Mutations in a nanobody modelled against a Nostoc linckia head-tail adaptor protein

The target was a head-tail adaptor protein from Nostoc linckia, possibly a single domain of it. The site lay across several strands and their adjoining loops, and the binder was a 116-residue nanobody. All structures and outcomes here were computed, and no affinity was measured. Residues are numbered sequentially along each chain, without an antibody numbering scheme.

Target sequence: MGEPFTFQPVNGQAGSKYGIFRDAYTGVDTDGVSIATVEPTIGVRLSDFSQAPRRMDICIIRGVTYRVLRSEPDGDGGSMLYLEKTGVS

Starting nanobody: QVQLQESGGGLVQPGGSLRLSCAASGDVSSIRLIGWYRQSPGKQRELVATIFSSGSTVHVYSVKGRFTISRENAKNAWYLQMNSLKPEDTGVYYCHALLWDFTNSWGQGTQVTVSS

The two are predicted to dock like this:
């Protein structure tokens, strides 16, 4: 399953898609010092797309605009899209 | 780069209508999308609607059917038509541009107040 989001490919119209979103996270060690930043991701089924999502495509998830940095296919028909937040300042 | 100027805000009674305008200048061909955002007192700025360079539009659920984002093709202008306004729509409305290189531009905002 997943949550709905808007997907806009570089050369196409925006449409509704579904994915499993994981928001950005910064881990801390026992000293409270940041040890890692996990970029936001959205897991998708590639069969839901006419072309595989790629760098420079846009996702709007929970009212936040992201650009796709890269796509990592899992070899089983899915892909993890790595995202960078845009549209906020 | 790109400069944005909002206009059209004001005081309106519940159930009324306003049309916000966003005029762009500078390197307007570099605009990938235009978004309208609003900020109510004590809250974070939130997306209201987006129009992509392709012409596709997206509206958030709370305004769907009441607000419409559009573009004037002959001008470097975008609009937000706001109908059936409610007190909850009160806030400062900002025009936002995301460029193809993913840089952002923001207008200075226009106040919309919905009260009797």
């Amino acid at each position: 399953m997943g949550e709905p989001f808007t997907f806009q490919p570089v050369n196409g119209q925006a449409g509704s898609k579904y994915g499993i979103f994981r928001d950005a996270y910064t881990g801390v060690d026992t000293d409270g010092v940041s040890i890692a930043t996990v970029e936001p991701t959205i897991g998708v089924r590639l069969s839901d797309f006419s072309q595989a999502p790629r760098r420079m495509d846009i996702c709007i998830i929970r009212g936040v605009t992201y650009r796709v940095l890269r796509s990592e296919p899992d070899g089983d028909g899915g892909s993890m899209l790595y995202l960078e937040k845009t549209g906020v300042s | 780069q790109v400069q944005l100027q909002e206009s059209g805000g004001g005081l309106v009674q519940p159930g009324g209508s306003l049309r916000l305008s966003c005029a762009a200048s500078g390197d307007v061909s570099s605009i990938r999308l235009i978004g309208w955002y609003r900020q109510s007192p004590g809250k974070q700025r939130e997306l209201v609607a987006t129009i992509f360079s392709s012409g596709s539009t997206v509206h958030v659920y709370s305004v769907k059917g009441r607000f419409t984002i559009s573009r004037e093709n002959a001008k470097n202008a975008w609009y937000l038509q706001m109908n059936s306004l409610k007190p909850e729509d009160t806030g400062v409305y900002y025009c936002h541009a995301l460029l193809w290189d993913f840089t952002n531009s923001w207008g200075q905002g226009t106040q919309v107040t919905v009260s009797s």

Mutating Phe102 to Asn in the binder's CDR3 sharply reduced the predicted strength of binding. The ring had rested against target Met56, Ile58, Arg67 and Thr86, whereas the variant had no reliable placement. A small polar amide was probably a poor cover for this largely nonpolar patch.

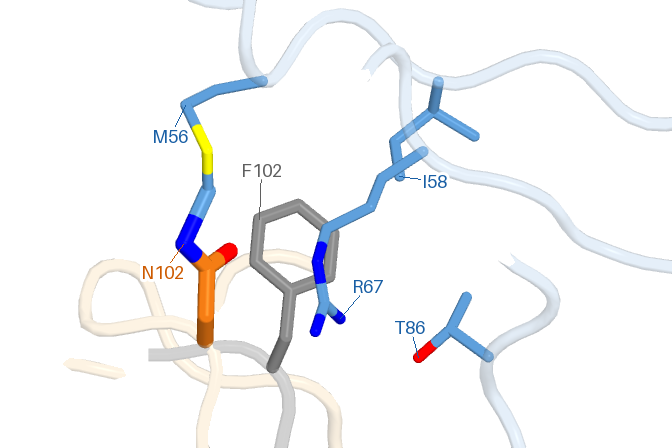
Phe102 to Asn, with the old side chain gray, the new one orange and target Met56, Ile58, Arg67 and Thr86 blue. Dashes in these pictures mark polar contacts in a single prediction; the text goes by what most predictions agree on, which may be fewer bonds.

The Ser54 to Gln variant, in CDR2, was modelled as a stronger binder. Serine had only grazed target Gln8, Gly12 and Gln13, while glutamine hydrogen-bonded to Gln8, presumably thanks to its longer reach. This became the best design so far.

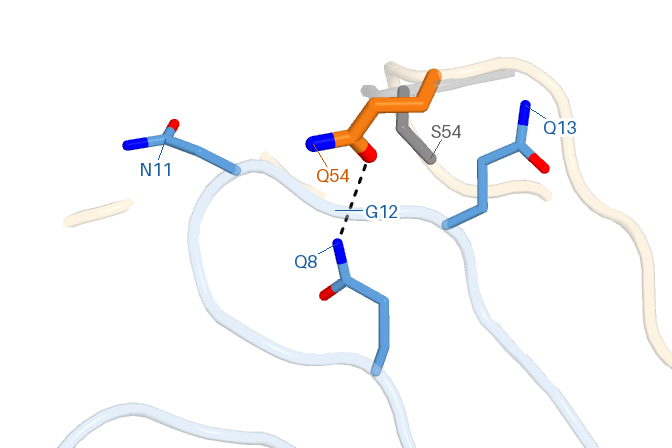
Ser54 to Gln beside target Gln8, Asn11, Gly12 and Gln13.

With Leu98 to Phe and Asn104 to His in CDR3, the nanobody was predicted to be a looser partner. Phe98 added target Ile58 and Thr65 to leucine's contact with Thr86, and His104 hydrogen-bonded to Thr86 where asparagine had bonded to the Gly87 backbone. However, binder Arg32, Thr50 and Ser56 lost packing against target Val10, Ile60 and Ala14, respectively, which may have outweighed the gains.

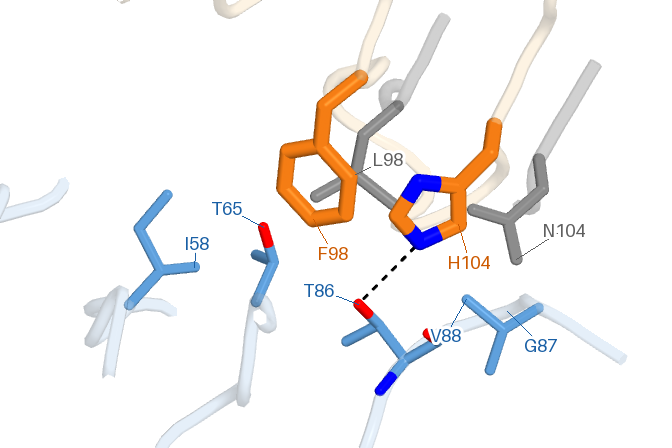
Leu98 to Phe and Asn104 to His near target Ile58, Thr65, Thr86 and Gly87.

The computed outcome of Leu33 to Ile in CDR1 with Ser56 to Gly in CDR2 was no real change in binding. Ile33 settled against target Ile58, which leucine had scarcely reached, and binder Gln54 gained a bond to the target's Gly12 backbone. Glycine gave up serine's packing and hydrogen bond at target Ala14. The effects may have cancelled, and neither mutation was kept.

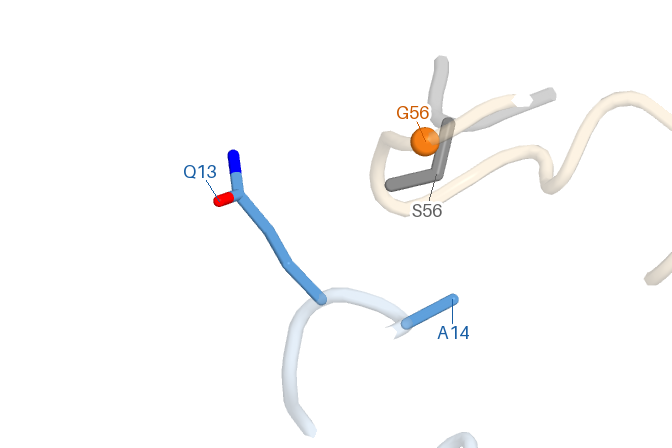
Ser56 to Gly beside target Gln13 and Ala14.

The variant combining Gln54 to Ser and Leu98 to Phe was expected to bind far less tightly than the best design so far. It removed the amide that bonded to target Gln8 and enlarged the side chain beside target Thr86. No dependable complex emerged, and the two effects could not be separated.

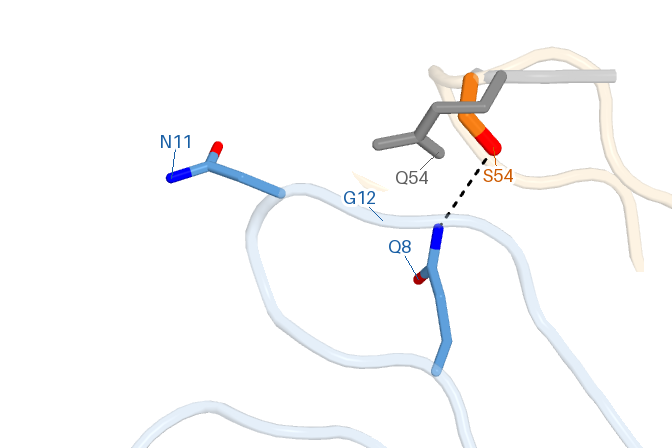
Gln54 to Ser near target Gln8, Asn11 and Gly12.

For Phe52 to Met in CDR2 with Asn104 to Tyr, predicted binding shrank greatly. Phe52 had lain against target Thr6, Gln8, Ala14 and Ile60, and Asn104 had bonded to the target's Gly87 backbone. Tyrosine may have been too bulky there, but the uncertain placement left the cause open.

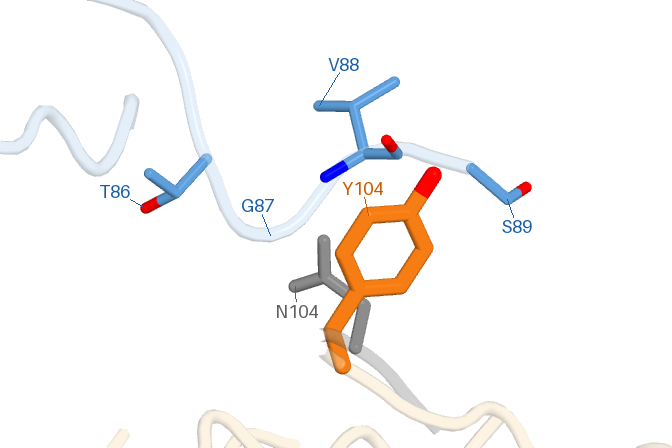
Asn104 to Tyr, laid onto the earlier pose, near target Thr86, Gly87 and Val88.

A variant carrying Arg32 to Tyr in CDR1, Gln54 to Ser, Leu98 to Ile and Trp100 to Arg was seemingly a much weaker binder in the model, with no settled pose. Arg32 had hydrogen-bonded to target Gln8 and Met56 and packed against Val10 and Ile58, a network that rigid tyrosine might not reproduce. The other mutations replaced another partner of target Gln8, a contact with Thr86 and a marginal contact with Val10 and Met56, so no single cause stood out.

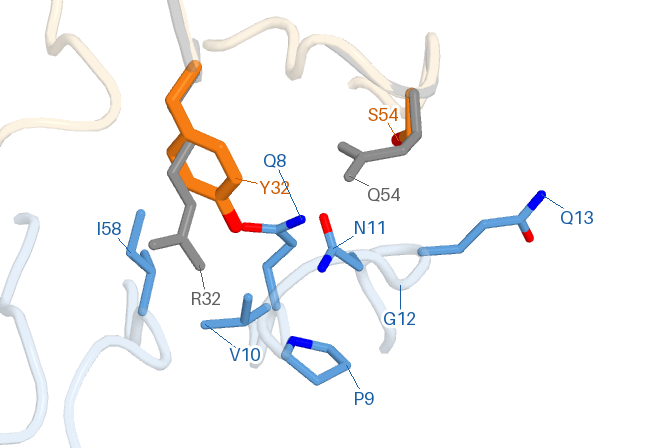
Arg32 to Tyr and Gln54 to Ser, laid onto the earlier pose, near target Gln8, Val10, Gly12 and Ile58.

Introducing Phe102 to Tyr alone gave a looser predicted partner. Tyrosine retained target Met56, Ile58 and Arg67, reached Thr86 and hydrogen-bonded to the Arg67 backbone, while binder Trp106 lost contact with target Val88. These mostly favorable changes did not explain the decline.

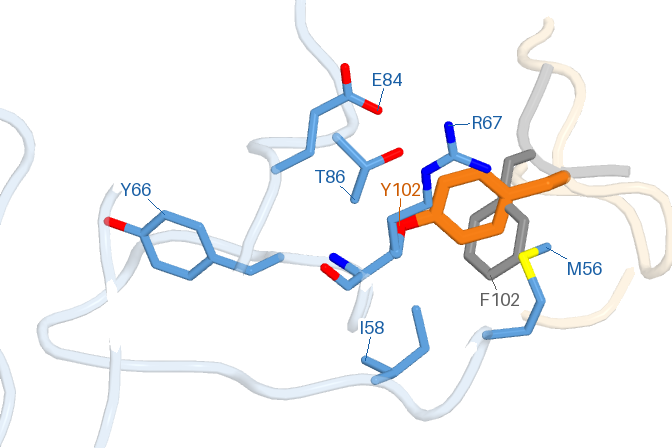
Phe102 to Tyr among target Met56, Ile58, Arg67 and Thr86.

The outcome of Leu33 to Phe, Leu98 to Phe, Phe102 to Tyr and Asn104 to His together was a predicted gain in binding, and all four were carried forward. Phe33 covered target Ile58 and Ile60, Phe98 spread over Ile58, Thr65 and Thr86, Tyr102 bonded to the Met56 backbone, and His104 bonded to Thr86. Binder Arg32 withdrew from target Val10, Met56 and Ile58. The CDR3 mutations had fared worse in earlier variants, suggesting that they depended on one another or on Phe33, perhaps as rings jointly enclosing target Ile58.

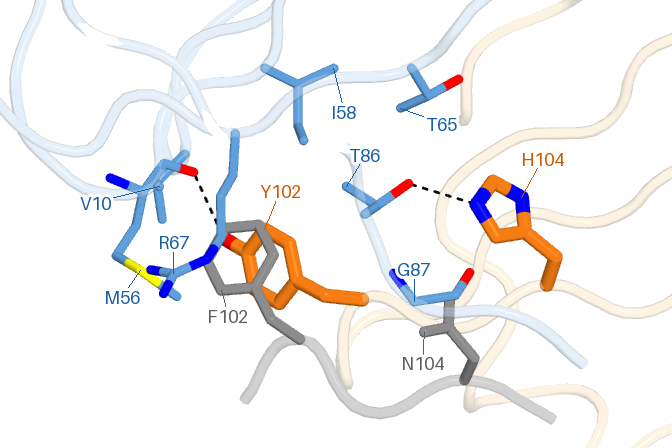
Phe102 to Tyr and Asn104 to His near target Met56, Ile58, Arg67 and Thr86.

The Arg32 to Ile variant was computed to bind much less tightly than the best design so far. Isoleucine still touched target Gln8 but could not replace arginine's hydrogen bond to it, and binder Phe33 slipped from target Ile58 toward Thr65. Position 32 apparently needed a long hydrogen-bond donor.

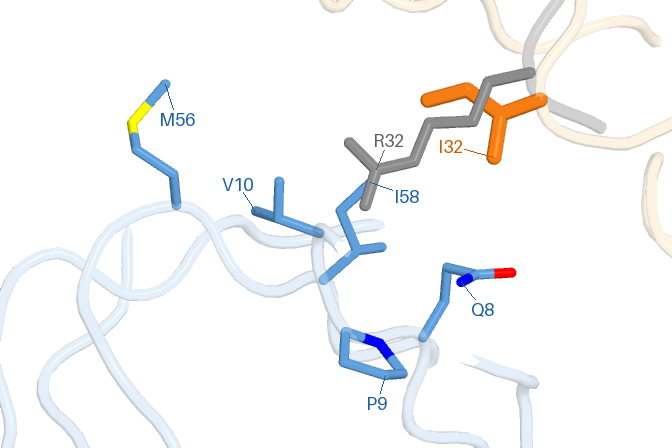
Arg32 to Ile near target Gln8, Val10, Met56 and Ile58.

For Arg32 to Thr, Val58 to Lys in CDR2, Tyr102 to Thr and His104 to Ile, predicted binding fell steeply, leaving no credible pose. Residues that had bonded to target Gln8, Met56 and Thr86 were all replaced, and a charge was placed near target Thr6. Losing the ring at 102 may have contributed, as it had in the asparagine variant.

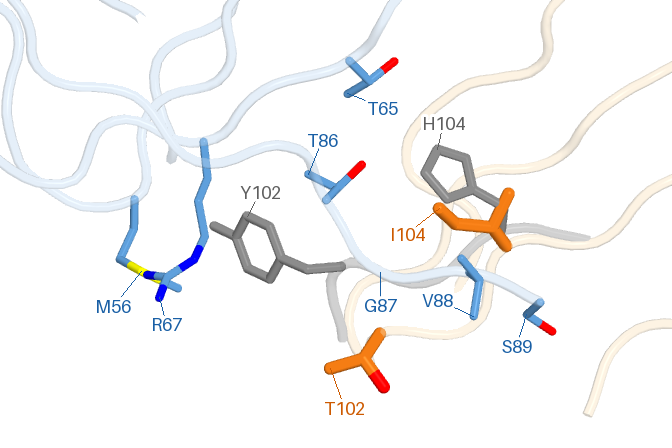
Tyr102 to Thr and His104 to Ile, laid onto the earlier pose, near target Met56, Arg67, Thr86 and Gly87.

The variant with Phe52 to Ser and Asp101 to Ser was modelled as a stronger binder and became the best design so far. Ser52 merely brushed target Gln8, giving up the ring's contacts with Thr6, Ala14 and Ile60, and neither residue at CDR3 position 101 held a steady contact. Binder Phe33 now reached target Gln8, while Arg32 traded its side-chain bond to Gln8 for renewed contacts with Val10 and the Met56 backbone. Removing the ring may have let its neighbors settle, although the lost charge could also have mattered.

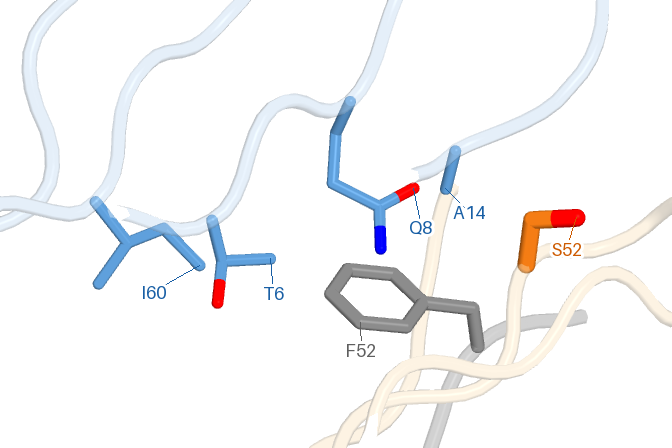
Phe52 to Ser beside target Thr6, Gln8, Ala14 and Ile60.

With Phe33 to Ser, Ser56 to Met, Phe98 to Ser and Tyr102 to Gln, the target was predicted to find the nanobody a far looser partner, and the placement was unreliable. All the rings around target Ile58 gave way to polar side chains, probably uncovering its hydrophobic surface. Methionine also lacked the hydroxyl with which serine could bond to the target's Ala14 backbone.

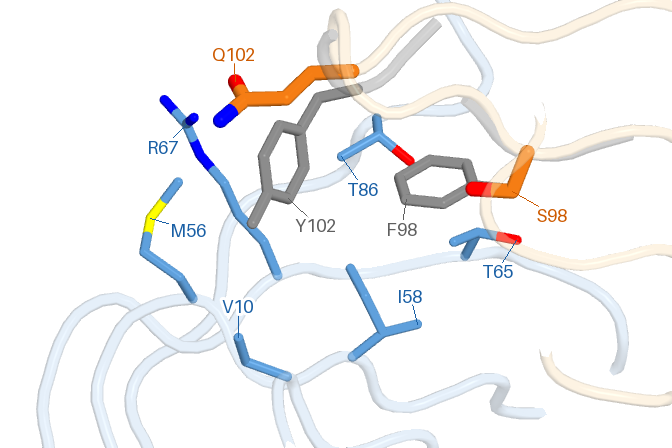
Phe98 to Ser and Tyr102 to Gln, laid onto the earlier pose, near target Met56, Ile58, Thr65 and Arg67.

The predicted outcome of Val58 to Gln was a large loss of binding. By this stage the binder's valine nestled against target Thr6, Ala14, Gly15 and Ser16. The variant found no convincing pose, suggesting that a longer, polar side chain fitted this spot poorly.

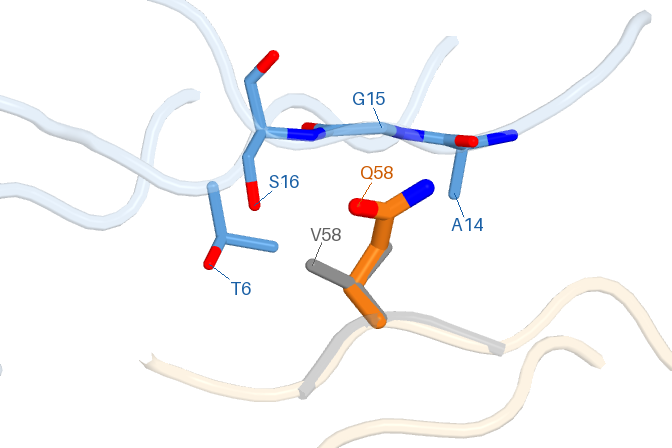
Val58 to Gln, laid onto the earlier pose, beside target Thr6, Ala14, Gly15 and Ser16.

The Gln54 to Asp and Val58 to Thr variant was expected to bind far less tightly, again without a trustworthy pose. Gln54 had by then only skimmed target Gly12. Threonine resembles valine in shape, so its polarity beside target Ala14 and Gly15 may have been costly, though the new negative charge could equally have been responsible.

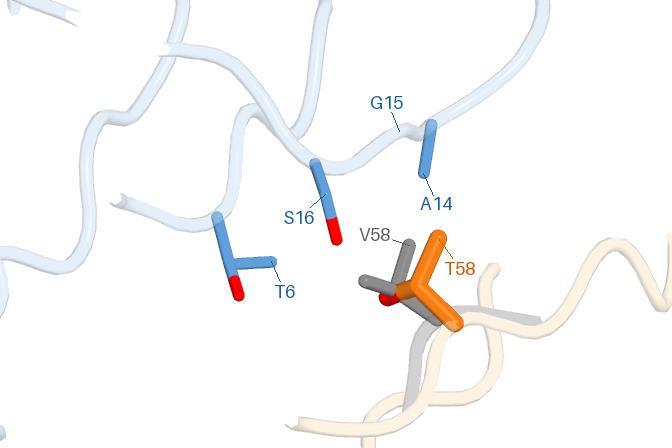
Val58 to Thr, laid onto the earlier pose, beside target Thr6, Ala14, Gly15 and Ser16.

For Phe98 to Leu with Tyr102 to Phe, predicted binding dropped sharply and the nanobody shifted position. Both residues left the patch around target Ile58, with Leu98 grazing Arg22 and Met80 and Phe102 lying against Ile20. The larger ring at 98 and the hydroxyl at 102 had perhaps helped to anchor the pose.

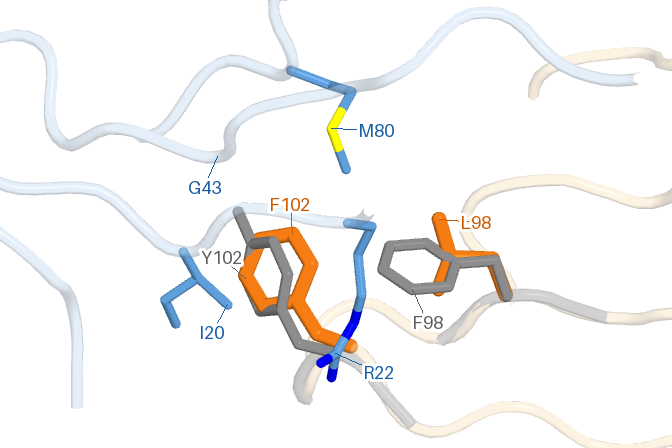
Phe98 to Leu and Tyr102 to Phe, with the old binder laid onto the new pose, near target Ile20, Arg22 and Met80.

The best design overall carried Leu33 to Phe, Phe52 to Ser, Ser54 to Gln, Leu98 to Phe, Asp101 to Ser, Phe102 to Tyr and Asn104 to His. Its interface was modelled with confidence, and its predicted binding was far better than that of the starting nanobody.

Final sequence: QVQLQESGGGLVQPGGSLRLSCAASGDVSSIRFIGWYRQSPGKQRELVATISSQGSTVHVYSVKGRFTISRENAKNAWYLQMNSLKPEDTGVYYCHAFLWSYTHSWGQGTQVTVSS

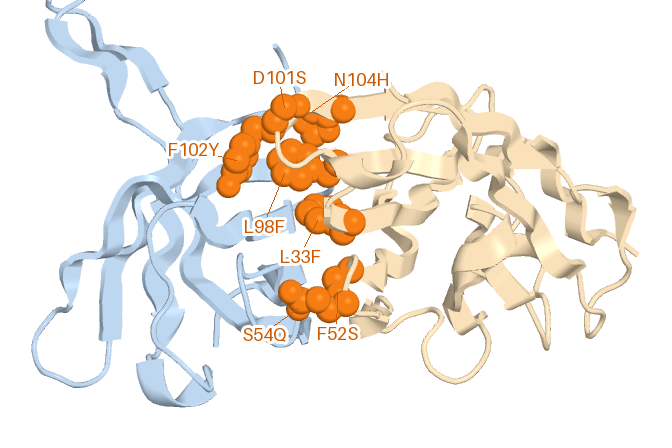
The final complex, with the target pale blue, the binder pale orange and side chains differing from the start as orange spheres.

The predictions favored aromatic cover around target Ile58, supplied jointly by binder Phe33, Phe98 and Tyr102. Around this core they favored hydrogen bonds from binder Arg32 to the target's Gln8 and Met56 backbone, from Ser56 to Ala14, and from His104 to Thr86 and Gly87. Compact, nonpolar Val58 suited the target surface at Thr6 and Ala14 to Ser16. Glutamine was preferred to serine at binder position 54, and serines at 52 and 101 were favored as a pair. The predictions argued against replacing Arg32, putting nonaromatic polar residues at 102 or polar ones at 58, and introducing the CDR3 rings piecemeal.